# A nanobody against a bacterial coiled-coil protein

One glutamate stands out on this target, a bacterial t-SNARE coiled-coil homology domain-containing protein. It projects from a helix, and the backbone of the starting nanobody's CDR2 loop gathers around it with hydrogen bonds. Every structure here is computed, and every statement about binding is inferred from those structures, with nothing measured.

Target sequence: MSKRTLTVQDIMLMQRQLEAAEQLNNILGQTVAEIGDVVSGIESATVQDKKVAAALDKIKSAINNLEKKVEEFTKGLK

Starting nanobody: EVQLVESGGGVVQPGGSLRLSCVASRIDFSSTSMAWYRQTPGNQRDWLATILILGVQGYADSVKGRFTVSRDNAKNTVYLQMNSLRPEDTALYYCRDALSSYWGQGTLVTVSS

In silico complex, binder last:
């Protein structure tokens, strides 16, 4: 791994990567909230059906796992 | 029975600051994304911010740079730090377990001179 002095171009690339990560974080945060609205609507309409409740729990788990993977990726850019 | 209790609302002047708190009980808080919304009369709740399971934060454009969401998993608490408040920030503020139907009762913020 070569050592080199940071250039203006290096700093600008780092800034663009941070901005992209921030945009991804905002999109993820809004998307999780929007999915929550849909899940909440389904739960309100069908809470008495055990098969639907179990399916919603699996969906929530899958979304939680996806968000953790995206969070790990975005933290790796910083 | 999940409970979410918001607090910290009040009356402030434009340009002022407030910190809202939301204490959650009977949920696995450290495995839960939390979100803040606000609502004005006659309107739907507007999403403001989400803090994800590993602490990543997302913001709506209307509050970006002015509001900061944070969490303290040891206290089952999510916070909303609100700076540079404007009259249009006057609303009832709610916290939420992001992927569920559980909402708090809200805390009122009034920004007026």
């Amino acid at each position: 791994m070569s050592k080199r002095t940071l250039t203006v171009q290096d700093i600008m690339l780092m800034q663009r990567q941070l901005e992209a990560a921030e945009q991804l974080n905002n999109i993820l945060g809004q998307t999780v909230a929007e999915i929550g609205d849909v899940v909440s609507g389904i739960e309100s309409a069908t809470v008495q059906d055990k098969k639907v409740a179990a399916a919603l729990d699996k969906i929530k788990s899958a979304i939680n796992n996806l968000e953790k993977k995206v969070e790990e990726f975005t933290k790796g850019l910083k | 029975e999940v409970q979410l209790v918001e607090s910290g609302g009040g009356v402030v002047q434009p340009g002022g600051s407030l910190r809202l708190s939301c204490v959650a009980s009977r949920i696995d808080f450290s495995s839960t994304s939390m979100a803040w919304y606000r609502q004005t009369p006659g309107n739907q709740r507007d999403w403001l911010a989400t803090i994800l399971i590993l602490g990543v934060q997302g913001y709506a454009d209307s509050v970006k740079g002015r509001f900061t969401v944070s969490r303290d998993n040891a206290k089952n608490t999510v916070y909303l730090q609100m700076n540079s408040l404007r009259p249009e920030d006057t609303a009832l503020y709610y916290c939420r377990d992001a992927l569920s139907s559980y909402w708090g009762q809200g805390t009122l913020v009034t920004v007026s001179s």

Residues are numbered sequentially along each chain, without an antibody numbering scheme. The glutamate is the target's E71, and the site spans two helical stretches, roughly N25 to E43 and K60 to K75. Besides CDR2, the nanobody uses S33 in CDR1 to hydrogen bond with the target's E67, and framework W47 to cover the target's G29, Q30 and A33. In CDR3, R96 forms a salt bridge with the target's D37, while L99 rests against its K60 and I63.

All substitutions are in the nanobody. Each design is built on and compared with the baseline, the best design so far.

## CDR1 and the edge of CDR3

What happens with S31V in CDR1 and S101D in CDR3?

Result: Predicted binding is much weaker. In the baseline, S31 only grazes the target's N64, and S101 lies against its S40. The design has no reliable docked structure to inspect. Aspartate might be repelled by the target's nearby E43, but its effect cannot be separated from that of the valine.

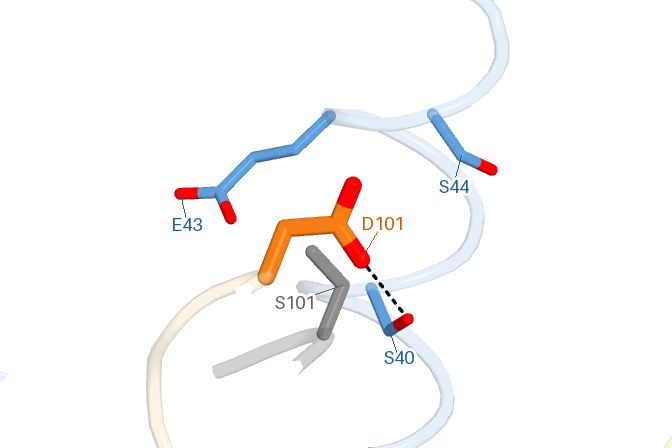
S101D near the target's S40, E43 and S44, with the old side chain gray, the new one orange and target residues blue. Dashes in these pictures mark polar contacts in a single prediction; only those that persist from model to model count as bonds in the text.

How does S33T, alone in CDR1, compare?

Result: It ranks lower. Serine donates a hydrogen bond to the target's E67, and threonine keeps the hydroxyl needed for that, yet no dependable complex emerges. The added methyl group may crowd the spot or turn the hydroxyl away.

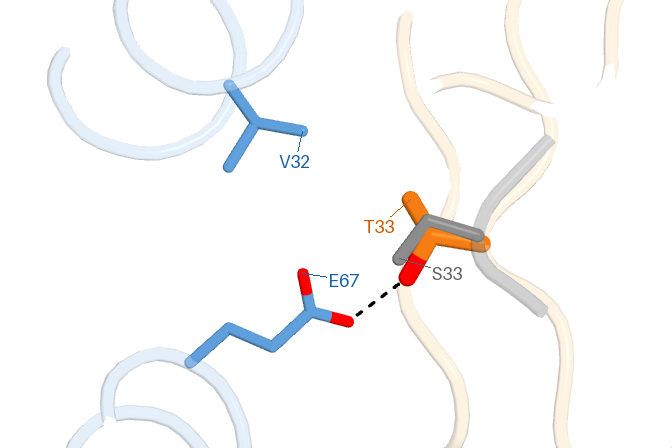
S33T beside the target's V32 and E67.

## CDR2 along the helices

What does I53K do in CDR2?

Result: The substitution is predicted to be harmful. Isoleucine lies against the target's N64, E67 and K68, and its backbone bonds to E71. Lysine could in principle pair with either glutamate, but its placement is too uncertain for contacts to explain the loss.

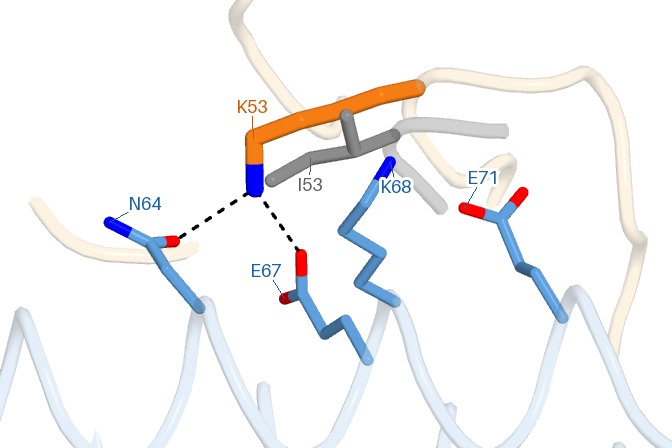
I53K among the target's N64, E67, K68 and E71.

And I53F together with G55M?

Result: Computed binding goes down, and the starting sequence remains the baseline. Both original residues bond to the target's E71 through their backbones, and the design yields no trustworthy arrangement. Glycine may permit a turn that methionine resists, although the bulkier phenylalanine could also be responsible.

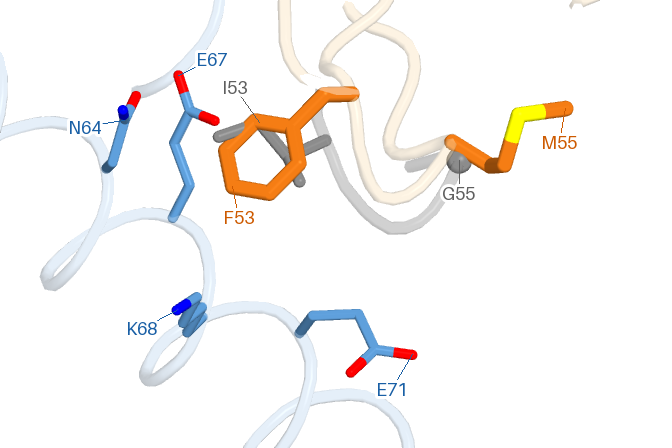
I53F and G55M with the target's N64, E67, K68 and E71.

What comes of L52M in CDR2 with S100G in CDR3?

Result: Predicted binding is stronger, and this becomes the baseline. Leucine touches the target's L28, E67 and E71, whereas the more flexible methionine trades E67 for G29. Position 100 stays only lightly engaged, but neighboring L99 now reaches the target's I35. Either substitution could be helping the loops settle against the helices.

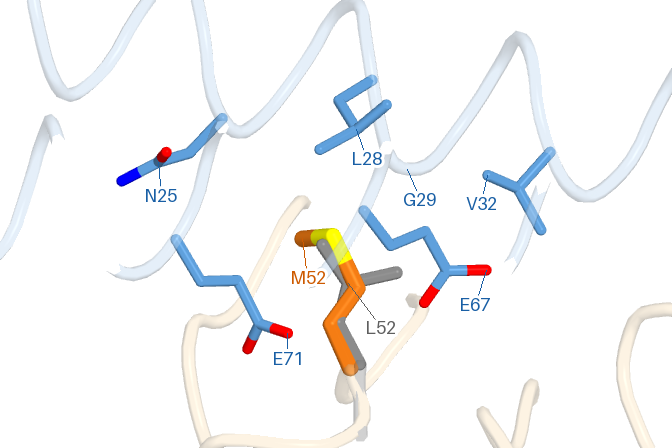
L52M amid the target's N25, L28, G29, V32, E67 and E71.

How do the adjacent substitutions M52F and I53T fare?

Result: The design ranks higher, and both are carried forward. Phenylalanine spans the target's L28, E67 and E71, offering a flat nonpolar face to the leucine and the glutamates' carbon stems. Threonine gives up isoleucine's packing on N64 and K68 but adds a side-chain hydrogen bond to E71. Nearby, the nanobody's L54 and V56 gain contact with the target's K75 and T74, while its T50 loses its hold on G29. This comparison alone cannot divide the credit.

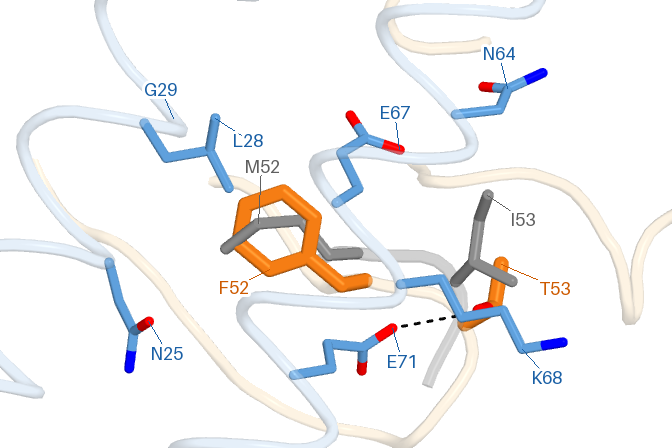
M52F and I53T with the target's N25, L28, G29, N64, E67, K68 and E71.

## Across the three loops

What if tyrosines enter CDR1 and CDR2, as S33Y and G58Y?

Result: The predicted effect is strongly negative. The baseline's S33 bonds to the target's E67, and G58 just brushes its N25 and N26. With large rings at both positions, the nanobody cannot be placed with confidence. Crowding at 33 would fit the threonine result, though position 58 may be short of room too.

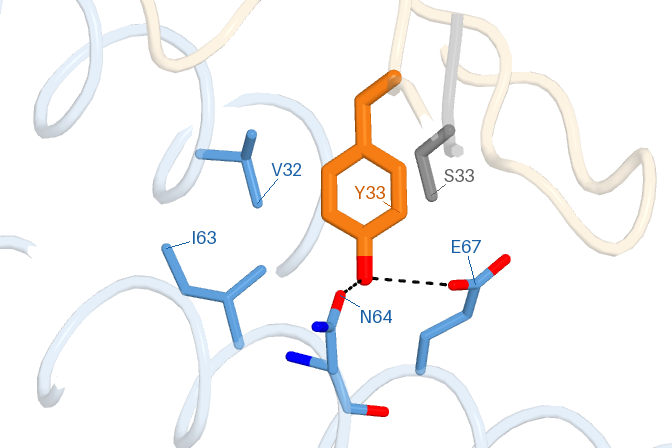
S33Y near the target's V32, I63, N64 and E67.

What follows from Q57M in CDR2 and L99N in CDR3?

Result: Computed binding drops sharply, leaving no credible model of the complex. Q57 has little contact to lose, whereas L99 sits against the target's V32, K60 and I63. Polar asparagine seems a poor match for that largely nonpolar patch, but it is not tested alone.

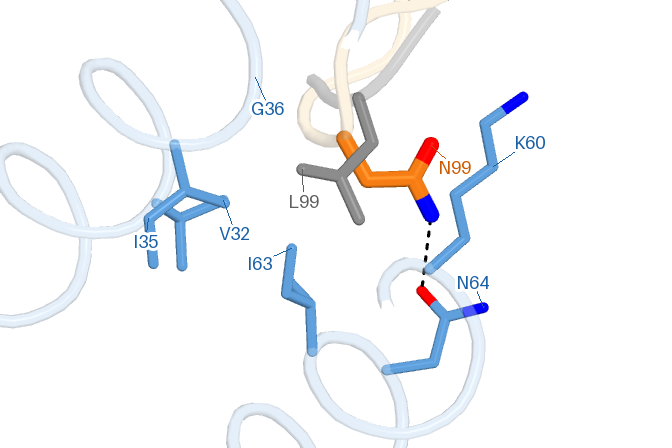
L99N by the target's V32, I35, G36, K60, I63 and N64.

Where do F52H in CDR2 and R96Y in CDR3 leave the design?

Result: It ranks far lower, and how it would dock is unclear. Histidine puts a smaller, more polar ring where phenylalanine meets the target's L28. Tyrosine removes the charge of an arginine that pairs with the target's D37 and hydrogen bonds to G36 and S40. Either loss could be costly.

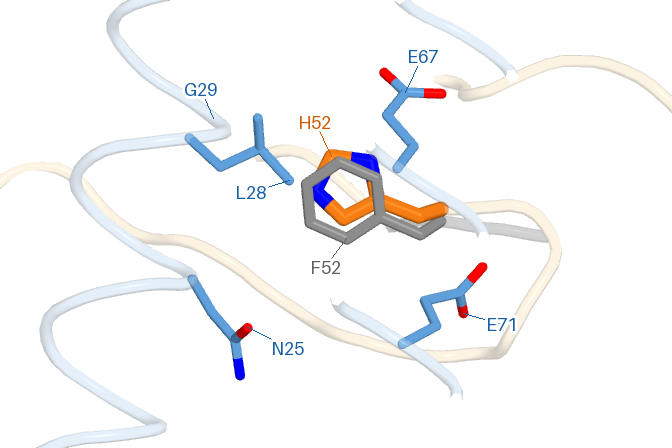
F52H, laid onto the earlier design's pose, with the target's N25, L28, G29, E67 and E71.

What about Y59S just past the CDR2 tip and L99Y in CDR3?

Result: Predicted binding is weaker. S59 keeps the backbone hydrogen bond to the target's N26. Y99 retains leucine's packing partners and adds hydrogen bonds to the target's N64 and E67. The contacts do not explain the decline, a reminder that extra hydrogen bonds need not improve a design.

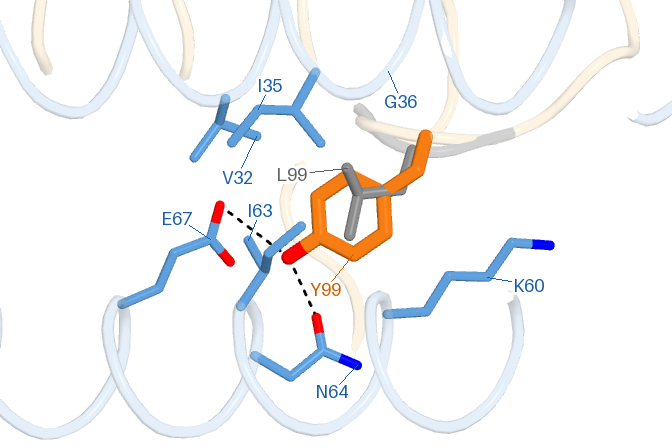
L99Y with the target's V32, I35, G36, K60, I63, N64 and E67.

## CDR2, residue by residue

What is the effect of Y59N by itself?

Result: It is predicted to be harmless, with no clear gain, so the baseline keeps tyrosine. The bond to the target's N26 comes from the backbone and survives the swap. The ring therefore appears dispensable, which points toward L99Y in the previous design without isolating it.

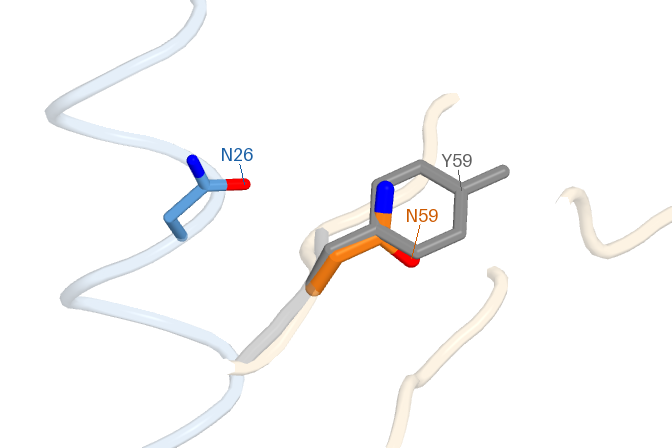
Y59N next to the target's N26.

What happens when T53I restores the original residue?

Result: The ranking is about the same, and threonine stays. Isoleucine loses the side-chain hydrogen bond to the target's E71 but keeps the backbone one. The hydroxyl thus seems to add little, and the earlier gain from M52F with I53T probably belongs to phenylalanine.

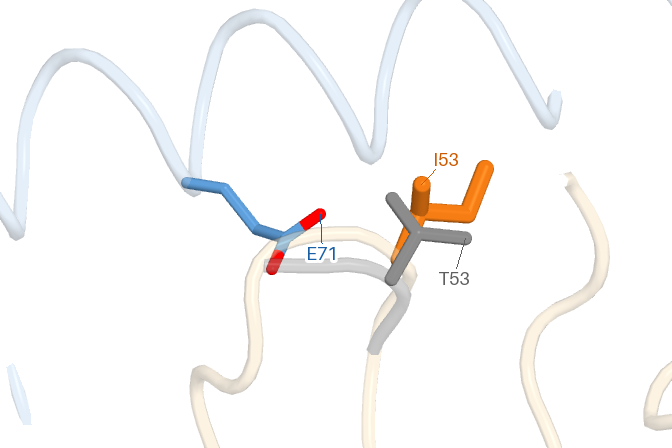
T53I beside the target's E71.

How does F52Y change things?

Result: Computed binding goes up, making this the new baseline. The ring still lies against the target's L28, E67 and E71 and now touches N25, while the new hydroxyl hydrogen bonds to the backbone of N25 and G29. Tyrosine seems to suit the spot by preserving the packing while anchoring its tip to a helix. Elsewhere, framework Y37 gains contact with the target's A33, and R96 loses its bond to the target's S40.

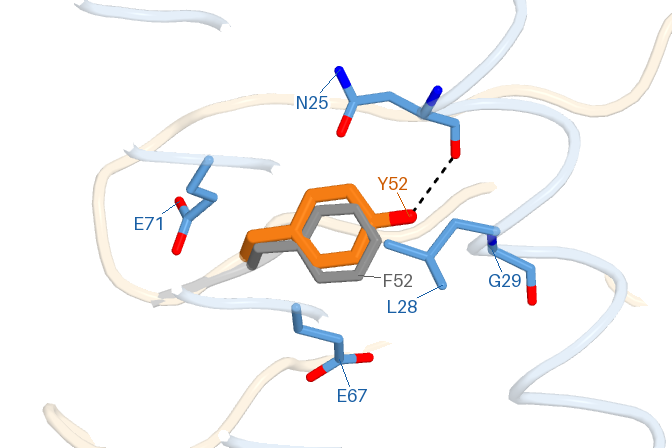
F52Y among the target's N25, L28, G29, E67 and E71.

## Position 99 and the surrounding loops

What do S33N in CDR1 and L99M in CDR3 bring?

Result: The pair is predicted to be very harmful. Asparagine still bonds to the target's E67, and methionine keeps leucine's partners while adding G36. The nanobody's Y52 loses its packing on the target's N25, but these small shifts do not account for so large a fall. Both positions may depend on exact shape.

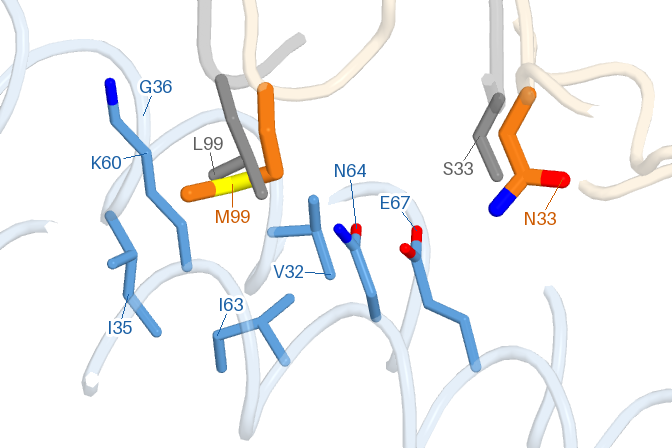
L99M and S33N with the target's V32, I35, G36, K60, I63, N64 and E67.

How does the design do with T50I in CDR2 and L99V in CDR3?

Result: It ranks below the baseline. Isoleucine presses on the target's G29, which threonine only skims. The shorter valine holds on to the target's K60 and I63 but no longer reaches V32. Losing that link between the helical stretches is a plausible cause, although T50I may contribute.

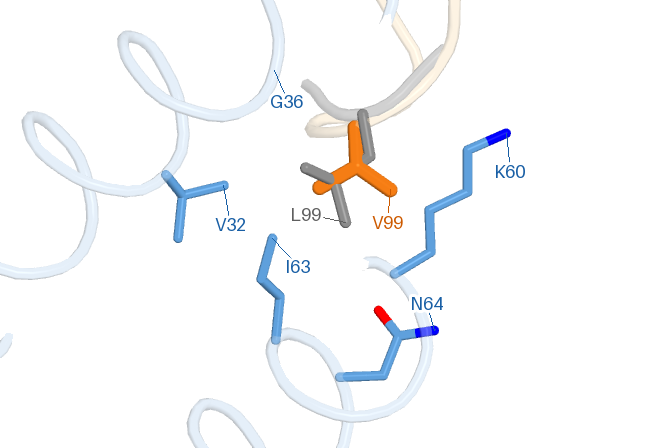
L99V near the target's V32, G36, K60, I63 and N64.

## The CDR2 tip and the interface rim

What does a charge at the CDR2 tip, L54E, do?

Result: The predicted effect is neutral, and leucine is retained. Glutamate forms a salt bridge with the target's K75 and preserves the packing and the backbone bond to E71, but the backbone bond to K75 disappears. The gain and loss may cancel, and an exposed salt bridge often contributes little.

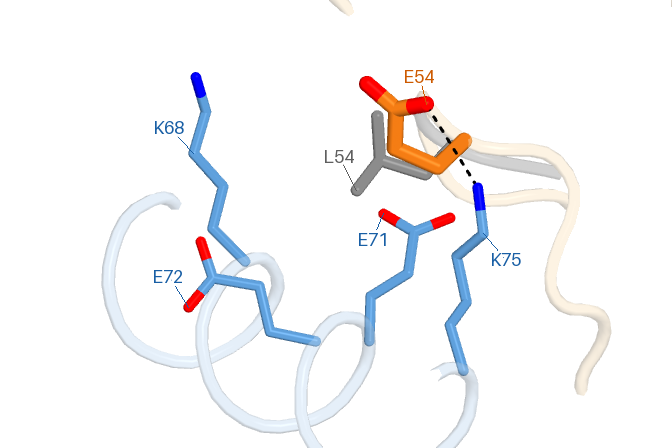
L54E with the target's K68, E71, E72 and K75.

What is the outcome of Y52L with G55D, both in CDR2?

Result: Predicted binding is far weaker. Leucine keeps contact with the target's L28, E67 and E71 but cannot make tyrosine's bonds to N25 and G29. Aspartate brings a negative charge near E71, and the backbones of both 55 and 56 lose their bonds to it. New hydrogen bonds from the nanobody's Y37 and T50 evidently do not compensate. Repulsion and the lost hydroxyl anchor could both matter.

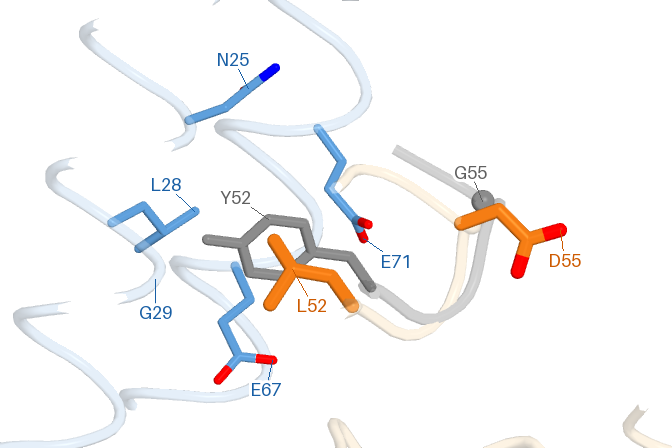
Y52L and G55D by the target's N25, L28, G29, E67 and E71.

What about T53K in CDR2 with S101Y in CDR3?

Result: Computed binding is essentially unchanged, so neither is adopted. Lysine keeps the backbone bond to the target's E71 and replaces threonine's side-chain bond with a salt bridge to E67. Tyrosine trades serine's hydrogen bond to the target's E43 for packing along S40, E43 and S44. Since I53K ranks lower in the starting sequence, tolerance for lysine apparently depends on the rest of the design.

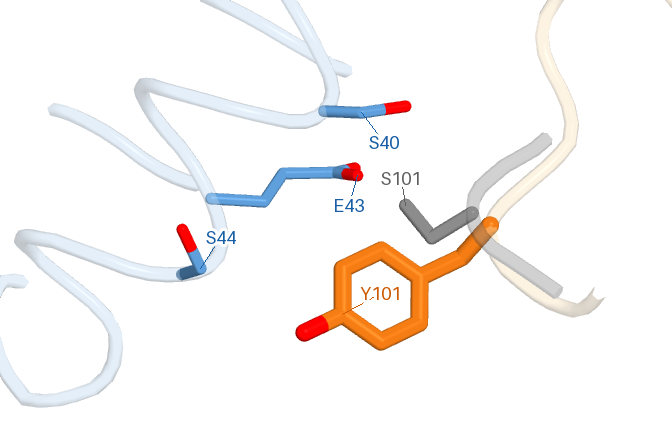
S101Y alongside the target's S40, E43 and S44.

## The whole interface

The best design is the one produced by F52Y, which differs from the start by L52Y, I53T and S100G. It ranks far higher than the starting nanobody, and its predicted interface is moderately confident.

Final nanobody: EVQLVESGGGVVQPGGSLRLSCVASRIDFSSTSMAWYRQTPGNQRDWLATIYTLGVQGYADSVKGRFTVSRDNAKNTVYLQMNSLRPEDTALYYCRDALGSYWGQGTLVTVSS

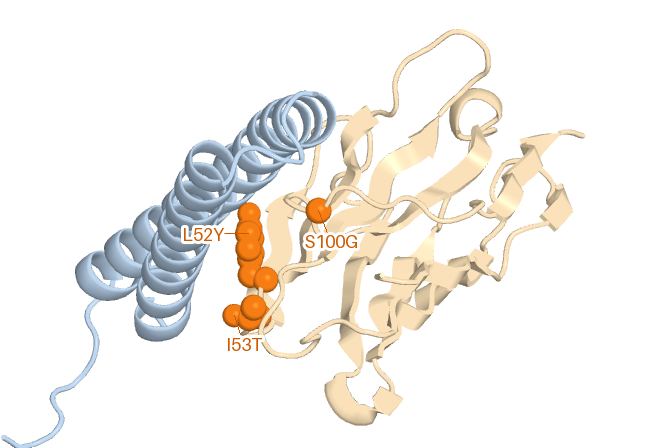
The final complex, with the target pale blue, the nanobody pale orange and side chains that differ from the start as orange spheres.

What does this target want from a binder?

The predictions favor an aromatic residue at nanobody position 52, preferably tyrosine, packed against the target's L28, E67 and E71 with its hydroxyl reaching the backbone of N25 and G29. They also favor a CDR2 whose backbone, from 53 to 56, wraps the target's E71, with glycine kept at 55.

Position 33 does best as a small serine bonded to the target's E67. Leucine at 99 covers the target's V32, K60 and I63, and arginine at 96 pairs with its D37. The case for G55, R96 and L99 is less direct, because they are only replaced alongside other substitutions, and the benefit of G100 is likewise never isolated. Framework Y37 and W47 complete the contact around the target's A33 but go untested.

Positions 53, 54 and 59, which bond through their backbones, allow some side-chain variety, though the added salt bridges bring no clear predicted gain. The predictions argue against enlarging position 33 and, more tentatively, against reshaping 99, removing the charge at 96, or placing acidic residues at 55 or 101, close to the target's glutamates.